An antibody Fv against a Shewanella MqsR family toxin

The target is a type II toxin-antitoxin system MqsR family toxin from Shewanella, possibly just one domain of it: MVTSKRKPTYNLTSIQKALKTVKTLKMTFSARRDATDLGFDDQDVISAIQSIQAKDFYKTMPSIDPSYPYQDVYKFMYKELYIYIKFQDINGSFVVSFKEV

The starting binder is an antibody Fv: VH: EVQLVESGGGLVQPGGSLRLSCVASGFTFSSDSMNWVRQAPGKGLEWLSYIYRNGSFKYYADSVKGRFTISRDNAKNSMYLQMNSLRAEDTAVYYCVRDDRRIIGGSIIINSISWGQGTLVTVSS VL: DIVMTQSPLSLPVTPGEPASISCRSSQSLEDFGDNYLDWYLQKPGQSPQLLIYLASNRLSGVPDRFSGSGSGTDFTLKISRVEAEDVGVYYCMQDLYPPTFGQGTRLEIK

Backbone model:
């Protein structure tokens, strides 16, 4: 049985380091589409990620497929938007969700 | 009435190129994302490419990445697929597909998905 | 790529009877409470048409005898009473990841 965790799976500073340039930014298809719908280009997404603080951590989620790593969720304010972002490490840090709450 | 009309299909030899066009009417073309989807004769559907409504975000299936290029000209209500290095397995009917997806109040809303009638591409020696 | 597996691939149905089509994905399609799974119908000689989006939302104009359900990796399309106009090939499609379709289920009246 896989359960949600109350502490982050991944080090936030390491995530921010890995996702700090347009060339290194990795997002799922739907995450990028959702970010674009909110008016975020790649640099806007990077800037939002860099603004996240440890206190913004919301929860860790298990993947439904247990062969996939855990997902860390952050919720934070950026440019008047309350953003839900979800990270997962699949060969490096990945944005797997980017939505307005 | 929403209409999507594909053109530019035909017979081409392996290694050749074709450019497909999709002309849209009956809606505000610049407000909607667009896709190319193909269907080989007697086979299922295969998504090929996506382009965001202003052209700023494009995505390709692995099967066509590096060979096909999607583009749009919102002033002409048109979308294009430049197909290079064509192979026999690219033989299919090619559809342009309109997606009116919106995020309203945090919810994803789709009112319609419109498909053209398709244009046949045959890649054969 | 995300593999979408439909069953059955062929579905002969007596008119007026229910039908059920299963779709399984190789990875979860759930994100932020939404399941990124659509159902399409391609009637003979026609382009595909959307029936259901986000697993369970019926598109306007689609008869209420069609319903979608499921979450995560397992999804079902049900037709409560099959009519002659429902004949065609049904496809599931996911777009959480770069879009992929199931192989299709051919529904036929027997």
């Amino acid at each position: 049985m896989v359960t949600s965790k109350r502490k982050p799976t991944y080090n936030l500073t390491s995530i921010q380091k890995a996702l700090k340039t347009v060339k290194t930014l990795k997002m799922t298809f739907s995450a990028r589409r959702d970010a674009t719908d909110l008016g975020f280009d790649d640099q806007d997404v990077i800037s939002a990620i860099q603004s996240i603080q440890a206190k913004d951590f919301y929860k860790t989620m298990p993947s439904i497929d247990p062969s996939y790593p855990y997902q860390d969720v952050y919720k934070f304010m950026y440019k008047e938007l309350y953003i839900y972002i979800k990270f997962q490490d699949i060969n490096g840090s990945f944005v797997v969700s980017f939505k307005e709450v | 009435e929403v209409q999507l009309v594909e053109s530019g299909g035909g017979l081409v030899q392996p290694g050749g190129s074709l450019r497909l066009s999709c002309v849209a009417s009956g809606f505000t073309f610049s407000s909607d994302s667009m896709n190319w989807v193909r269907q080989a004769p007697g086979k299922g559907l295969e998504w090929l490419s996506y382009i965001y409504r202003n052209g700023s975000f494009k995505y390709y299936a692995d099967s066509v990445k590096g060979r096909f290029t999607i583009s749009r000209d919102n002033a002409k209500n048109s979308m294009y697929l430049q197909m290079n290095s064509l192979r026999a397995e690219d033989t299919a009917v090619y559809y342009c597909v309109r997606d009116d997806r919106r995020i309203i109040g945090g919810s994803i809303i789709i009112n319609s998905i419109s498909w053209g009638q398709g244009t046949l591409v045959t890649v054969s020696s | 790529d995300i593999v979408m597996t439909q069953s059955p691939l062929s579905l002969p149905v007596t008119p007026g009877e229910p039908a059920s089509i299963s779709c399984r994905s190789s990875q979860s399609l759930e994100d932020f409470g939404d399941n990124y799974l659509d159902w399409y119908l391609q009637k003979p000689g026609q382009s595909p048409q959307l029936l259901i989006y986000l697993a369970s939302n019926r598109l306007s104009g689609v008869p209420d005898r069609f319903s979608g359900s499921g979450s995560g990796t397992d999804f079902t399309l049900k037709i409560s009473r099959v009519e002659a106009e429902d004949v065609g090939v049904y496809y599931c499609m996911q777009d959480l990841y770069p879009p992929t379709f199931g192989q299709g289920t051919r529904l036929e009246i027997k």

The site combines a helical stretch (Phe29, Ser30, Arg32, Arg33, Asp34, Thr36, Asp37), strands carrying Tyr84, Lys86, Ser97 and Lys99, and nearby loops. Binder residues take H: for the heavy chain or L: for the light, numbered sequentially along each; unprefixed residues are the target's. All structures and outcomes here are computed, with nothing measured in a lab. Each variant is built on the running best, initially the starting design, and compared with it.

The first variant is H:Ile103Val/L:Asp31Ser/L:Phe32Arg. In CDR-H3, H:Ile103 rests on Asp37. In CDR-L1, L:Asp31 pairs with Lys86 and Lys99 and hydrogen bonds to Ser97, while L:Phe32 lies against Tyr84, Lys99 and Val101. Bearing these swaps, the binder is predicted to bind less strongly. No reliable pose emerges. Removing an acid and adding a base beside two lysines is plausibly unfavorable.

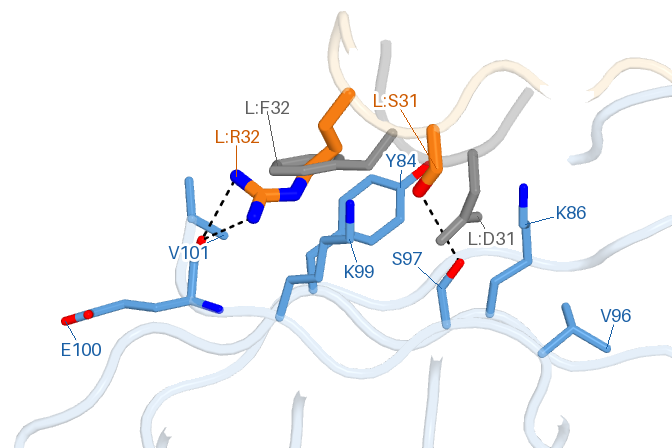
L:Phe32Arg and L:Asp31Ser near Tyr84, Lys86 and Lys99, with old side chains gray, new ones orange and target residues blue. Throughout, dashed lines are the polar contacts of just the one model drawn; the text goes by what most predictions agree on, which may be fewer bonds.

In CDR-H2, H:Arg53Ile/H:Ser56Thr/H:Tyr59Asn replaces residues that graze Asp37, graze Thr36 and pack against Phe29, respectively. Modelled binding is hurt badly, and the placement becomes uncertain. Losing the ring on Phe29 or the positive charge near Asp37 could each be responsible.

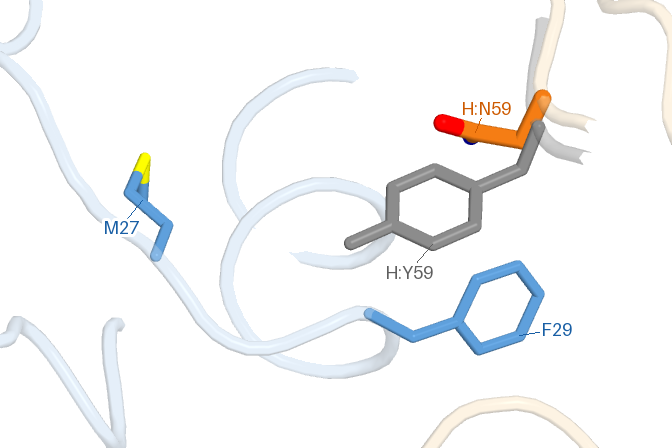
H:Tyr59Asn, overlaid on the earlier pose, with Met27 and Phe29.

Next comes H:Tyr52Met/L:Asp31Phe/L:Tyr97Asp. H:Tyr52 touches Thr36 and hydrogen bonds to its backbone, L:Asp31 holds the two lysines, and L:Tyr97 of CDR-L3 leans on Thr28. The prediction is about level with the running best, which stays. The pose shifts: H:Met52 meets Thr36 and Gly39, L:Phe31 meets Thr28, Ala31 and Val95, and L:Asp97 only brushes the target. New nonpolar contacts may offset the lost salt bridges.

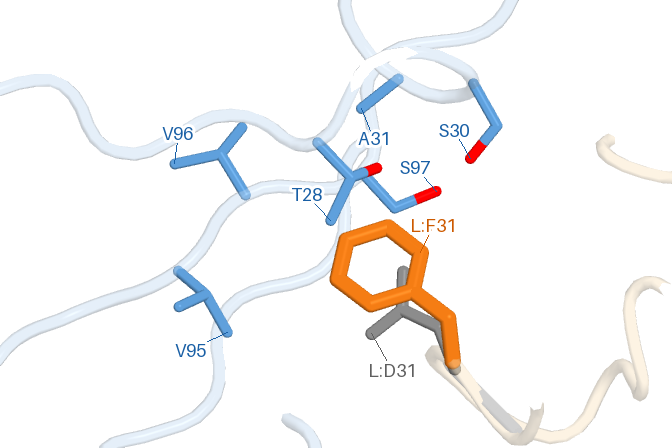
L:Asp31Phe near Thr28, Ala31 and Val95, with the old binder overlaid on the new pose.

L:Phe32Gln alone removes the ring lying against Tyr84, Lys99 and Val101. Predicted binding suffers, and the model cannot settle on a pose. This isolated swap suggests that the strand surface prefers phenylalanine's flat, nonpolar face to a flexible amide.

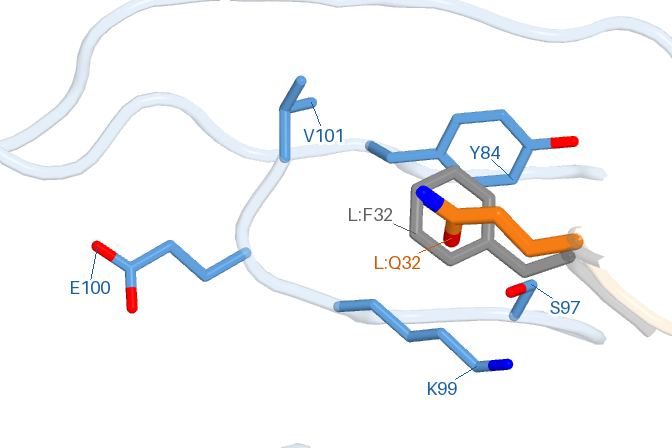
L:Phe32Gln with Tyr84, Lys99 and Val101.

H:Ile103His/L:Glu30Trp/L:Asp31Leu alters the contact with Asp37, a glutamate skimming Ile64 and Lys86, and the aspartate between the lysines. The computed call is weakened binding, with no dependable geometry. Two negative charges vanish near Lys86, which may be costly when no alternative pose compensates.

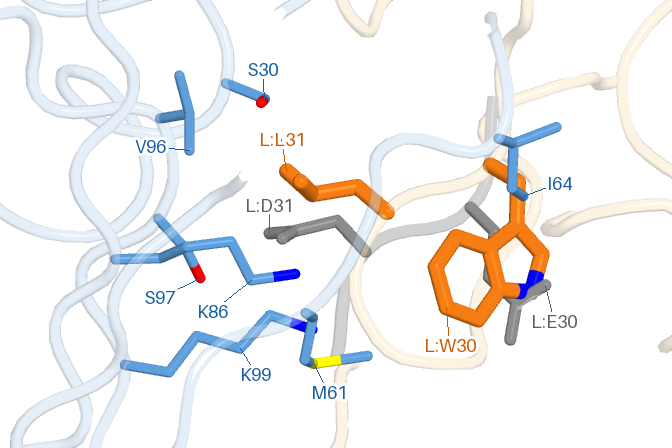
L:Asp31Leu and L:Glu30Trp near Ile64, Lys86 and Lys99.

H:Ile103Leu/L:Tyr36Asp changes the isoleucine on Asp37 and a CDR-L1 tyrosine that hydrogen bonds to Lys99. With both swaps, the binder is expected to bind far less strongly, and its position is unresolved. Aspartate might seem suited to a lysine, but it lacks tyrosine's reach and bulk. The leucine's share is unknown.

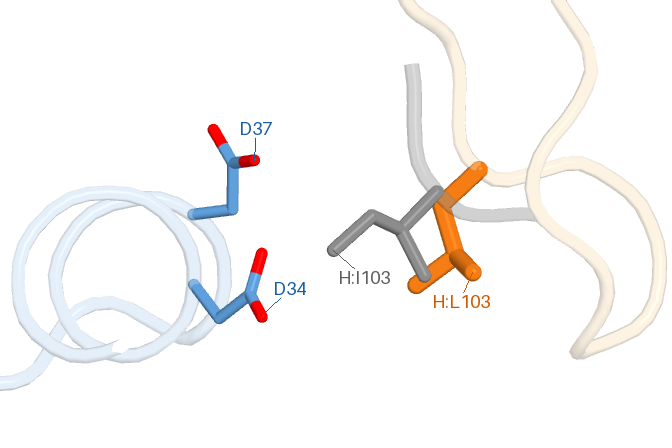
H:Ile103Leu with Asp34 and Asp37.

H:Tyr59Ile/H:Arg101Lys/L:Phe32Trp replaces the ring on Phe29, the ring on Tyr84, and between them in the list a CDR-H3 arginine that lies against Arg33 while forming salt bridges with Asp34 and Asp37. These swaps hurt predicted binding and leave no trustworthy pose. Each keeps its charge or hydrophobic character, so shape probably matters at one or more of these positions.

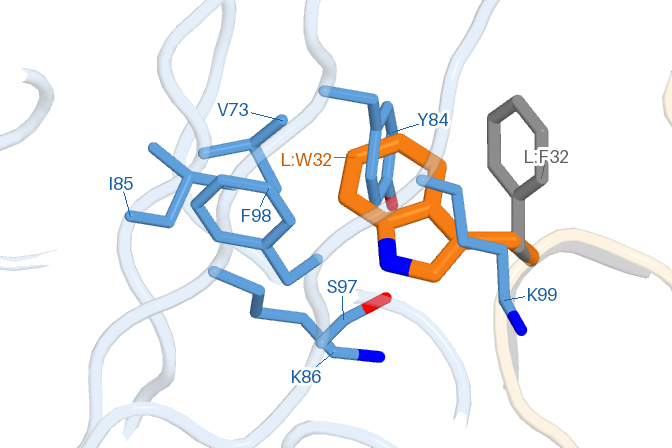
L:Phe32Trp, overlaid on the earlier pose, near Tyr84, Lys86 and Lys99.

H:Arg101Asn/L:Tyr36Leu/L:Pro98Lys gives up the same arginine's salt bridges, the hydrogen bond to Lys99 and a CDR-L3 proline's contact with Phe29. The model flags it as probably looser than the running best and cannot place it firmly. The lost polar contacts are likely causes, though the swaps cannot be separated.

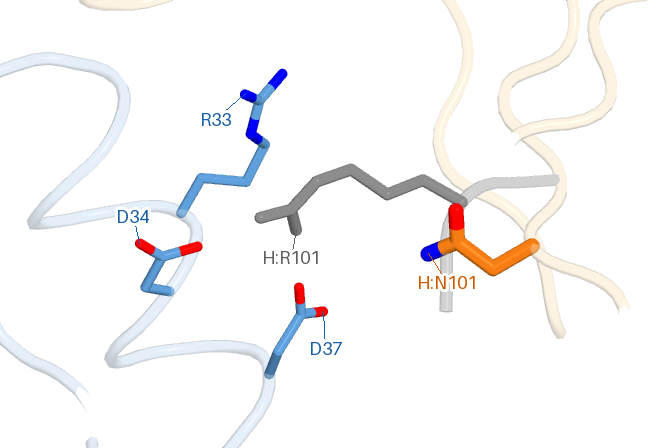
H:Arg101Asn, overlaid on the earlier pose, with Arg33, Asp34 and Asp37.

H:Tyr52Lys/L:Glu30Arg puts positive charges in place of the tyrosine on Thr36 and the glutamate at the edge of Ile64 and Lys86. In the prediction, binding suffers and the docking is ambiguous. Reversing a charge near Lys86 may introduce repulsion, although the new lysine could also fit poorly.

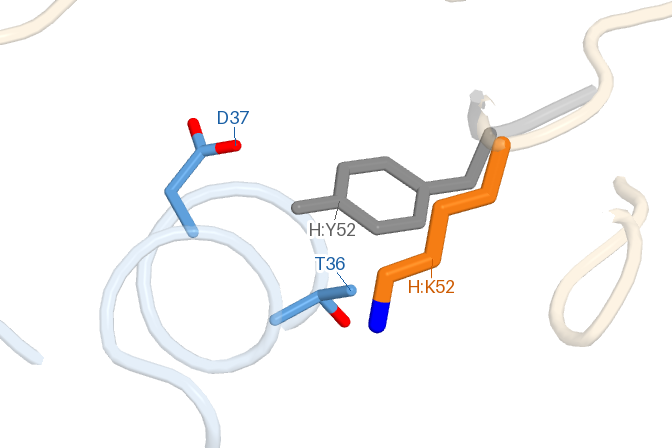
H:Tyr52Lys, overlaid on the earlier pose, with Thr36 and Asp37.

H:Arg101Ile changes only the arginine spanning Arg33, Asp34 and Asp37. Computed binding is greatly weakened, and no convincing complex forms. A short, branched hydrocarbon cannot pair with either aspartate. Since variants with lysine and asparagine here also lose ground, arginine's long reach and broad, charged tip seem to matter together.

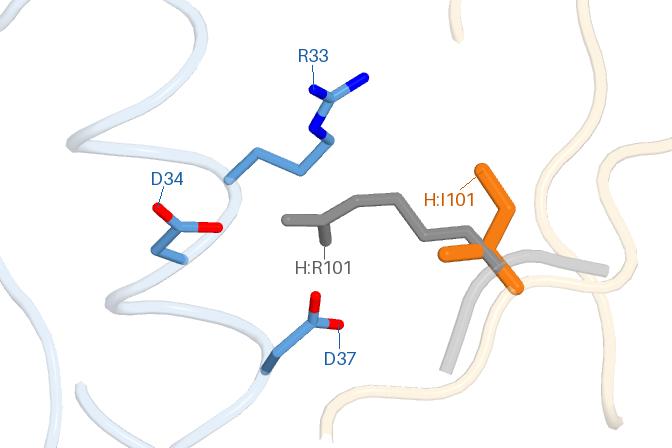
H:Arg101Ile, overlaid on the earlier pose, with Arg33, Asp34 and Asp37.

H:Tyr50Asn/L:Phe32Thr exchanges two rings for small polar groups: one in CDR-H2 against Phe29 and Arg33, the other against Tyr84, Lys99 and Val101. This binder is predicted to bind much less strongly, and its pose is in doubt. It probably loses packing on both the helical and strand sides of the site.

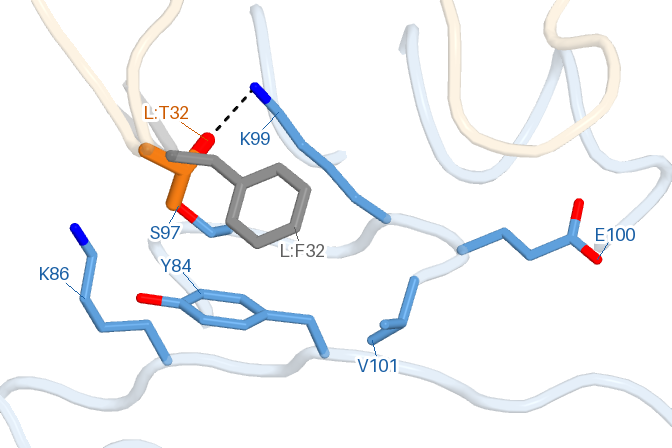
L:Phe32Thr with Tyr84, Lys99 and Val101.

H:Tyr50Phe removes just the hydroxyl from the ring on Phe29 and Arg33. This neither helps nor hurts modelled binding appreciably, and the tyrosine is kept. Phenylalanine touches the same two residues, suggesting that the ring does the work.

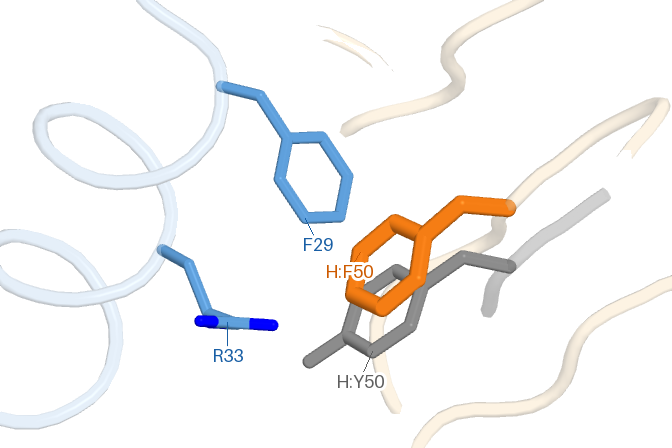
H:Tyr50Phe with Phe29 and Arg33.

H:Ser33Ala/L:Leu96His changes a CDR-H1 serine with no lasting target contact and a CDR-L3 leucine whose backbone hydrogen bonds to Ser30. The variant is flagged as probably tighter and becomes the running best. L:His96 keeps those bonds, adds a backbone bond to Phe29 and offers its side chain to Ser30, while H:Ala33 makes no steady contact. Lys99 trades L:Asp31 for L:Asp34 as its partner, and L:Pro98 eases off Phe29. The added hydrogen bonds are the likeliest explanation, though neither swap is tried alone.

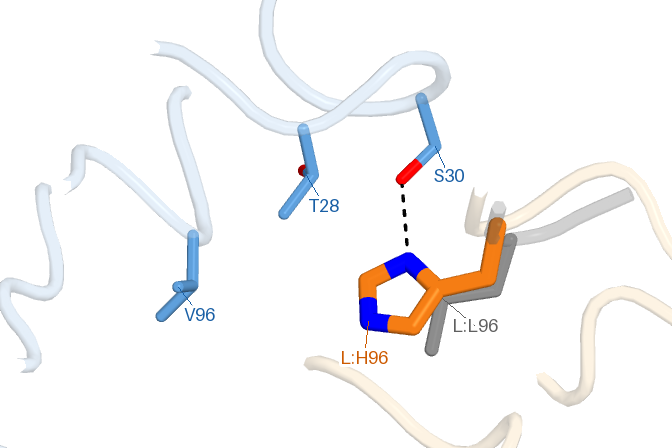
L:Leu96His with Thr28, Ser30 and Val96.

On that background, H:Phe57Lys/L:His96Asn replaces the new histidine at Ser30 and a CDR-H2 ring now covering Phe29, Arg32 and Arg33. Predicted binding suffers severely, with no stable placement. Lysine would give up aromatic packing and face two arginines, while asparagine may not reproduce the histidine's fit.

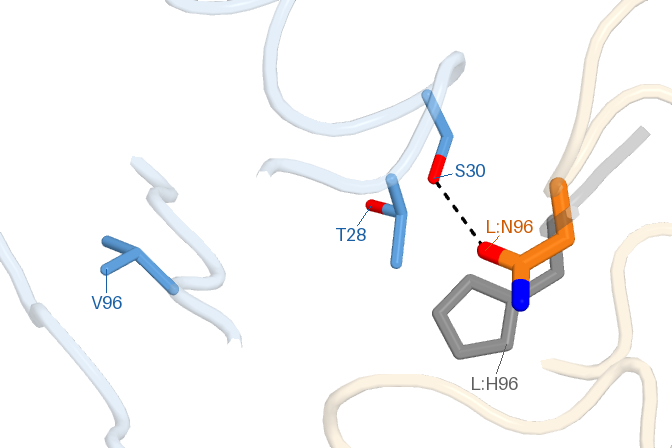
L:His96Asn with Thr28, Ser30 and Val96.

H:Tyr52Asn/H:Ser107Lys/L:Pro98Gly replaces a tyrosine now hydrogen bonded to both Thr36 and Asp37, a CDR-H3 serine without steady contact, and the proline that only grazes Phe29. The computed call is improved binding, and all three swaps are carried forward. H:Asn52 just brushes Thr36, H:Lys107 holds no contact, and L:Gly98 still grazes Phe29. These contacts do not explain the gain; the smaller residues may let neighboring loops settle differently.

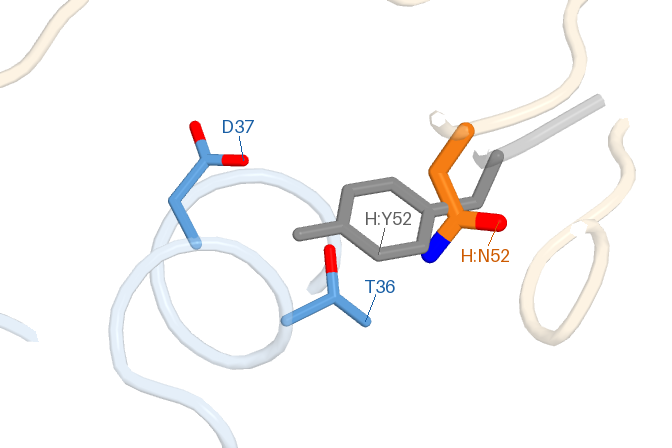
H:Tyr52Asn with Thr36 and Asp37.

H:Gly105Arg adds a long side chain at a CDR-H3 position with no consistent target contact. Bearing it, the binder is predicted to bind more strongly and becomes the running best. The arginine only fleetingly reaches Glu100. Loose electrostatic attraction or a less flexible loop could help, but so slight a contact establishes neither.

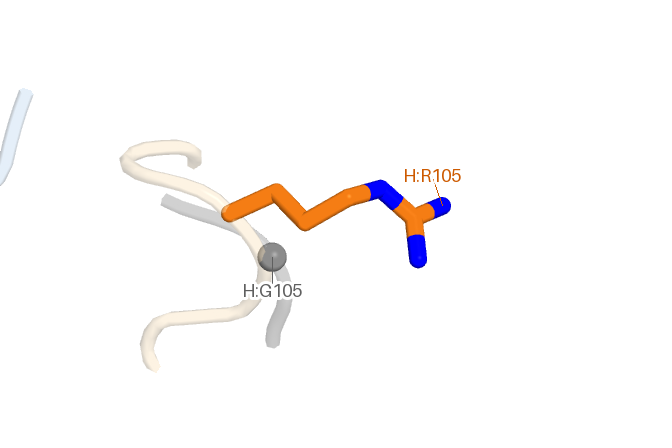
H:Gly105Arg, with no target residue close enough to be drawn.

The overall best carries H:Ser33Ala/H:Tyr52Asn/H:Gly105Arg/H:Ser107Lys/L:Leu96His/L:Pro98Gly. It is predicted to bind far better than the starting design, with a confidently modelled interface: VH: EVQLVESGGGLVQPGGSLRLSCVASGFTFSSDAMNWVRQAPGKGLEWLSYINRNGSFKYYADSVKGRFTISRDNAKNSMYLQMNSLRAEDTAVYYCVRDDRRIIRGKIIINSISWGQGTLVTVSS VL: DIVMTQSPLSLPVTPGEPASISCRSSQSLEDFGDNYLDWYLQKPGQSPQLLIYLASNRLSGVPDRFSGSGSGTDFTLKISRVEAEDVGVYYCMQDHYGPTFGQGTRLEIK

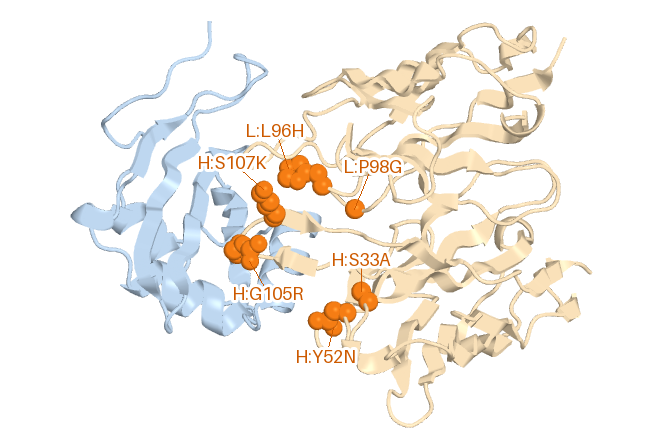
The final complex, with the target pale blue, the binder pale orange and side chains that differ from the start as orange spheres.

On the helical side, the predictions favor aromatic rings at H:50, H:57 and H:59 around Phe29 and Arg33, with tyrosine or phenylalanine serving at H:50. They favor arginine at H:101, although in the final model it lies against Arg33 and the salt bridge to Asp37 comes from H:Arg53. H:Ile103 now rests on Asp34, L:Asp95 pairs with Arg33, and L:His96 hydrogen bonds to Phe29 and Ser30. On the strands, they favor phenylalanine at L:32, flanked by L:Asp31 and L:Asp34 pairing with Lys86 and Lys99. Small residues are accepted at H:52 and L:98, and arginine at H:105 helps.

The clearest things to avoid, each seen in a single swap, are isoleucine at H:101 and glutamine at L:32; every other replacement at those positions also belongs to a variant predicted to be weaker. Combined swaps argue more tentatively against removing the rings around Phe29, replacing H:Ile103 or L:Tyr36, and putting positive charge opposite the target's lysines or arginines.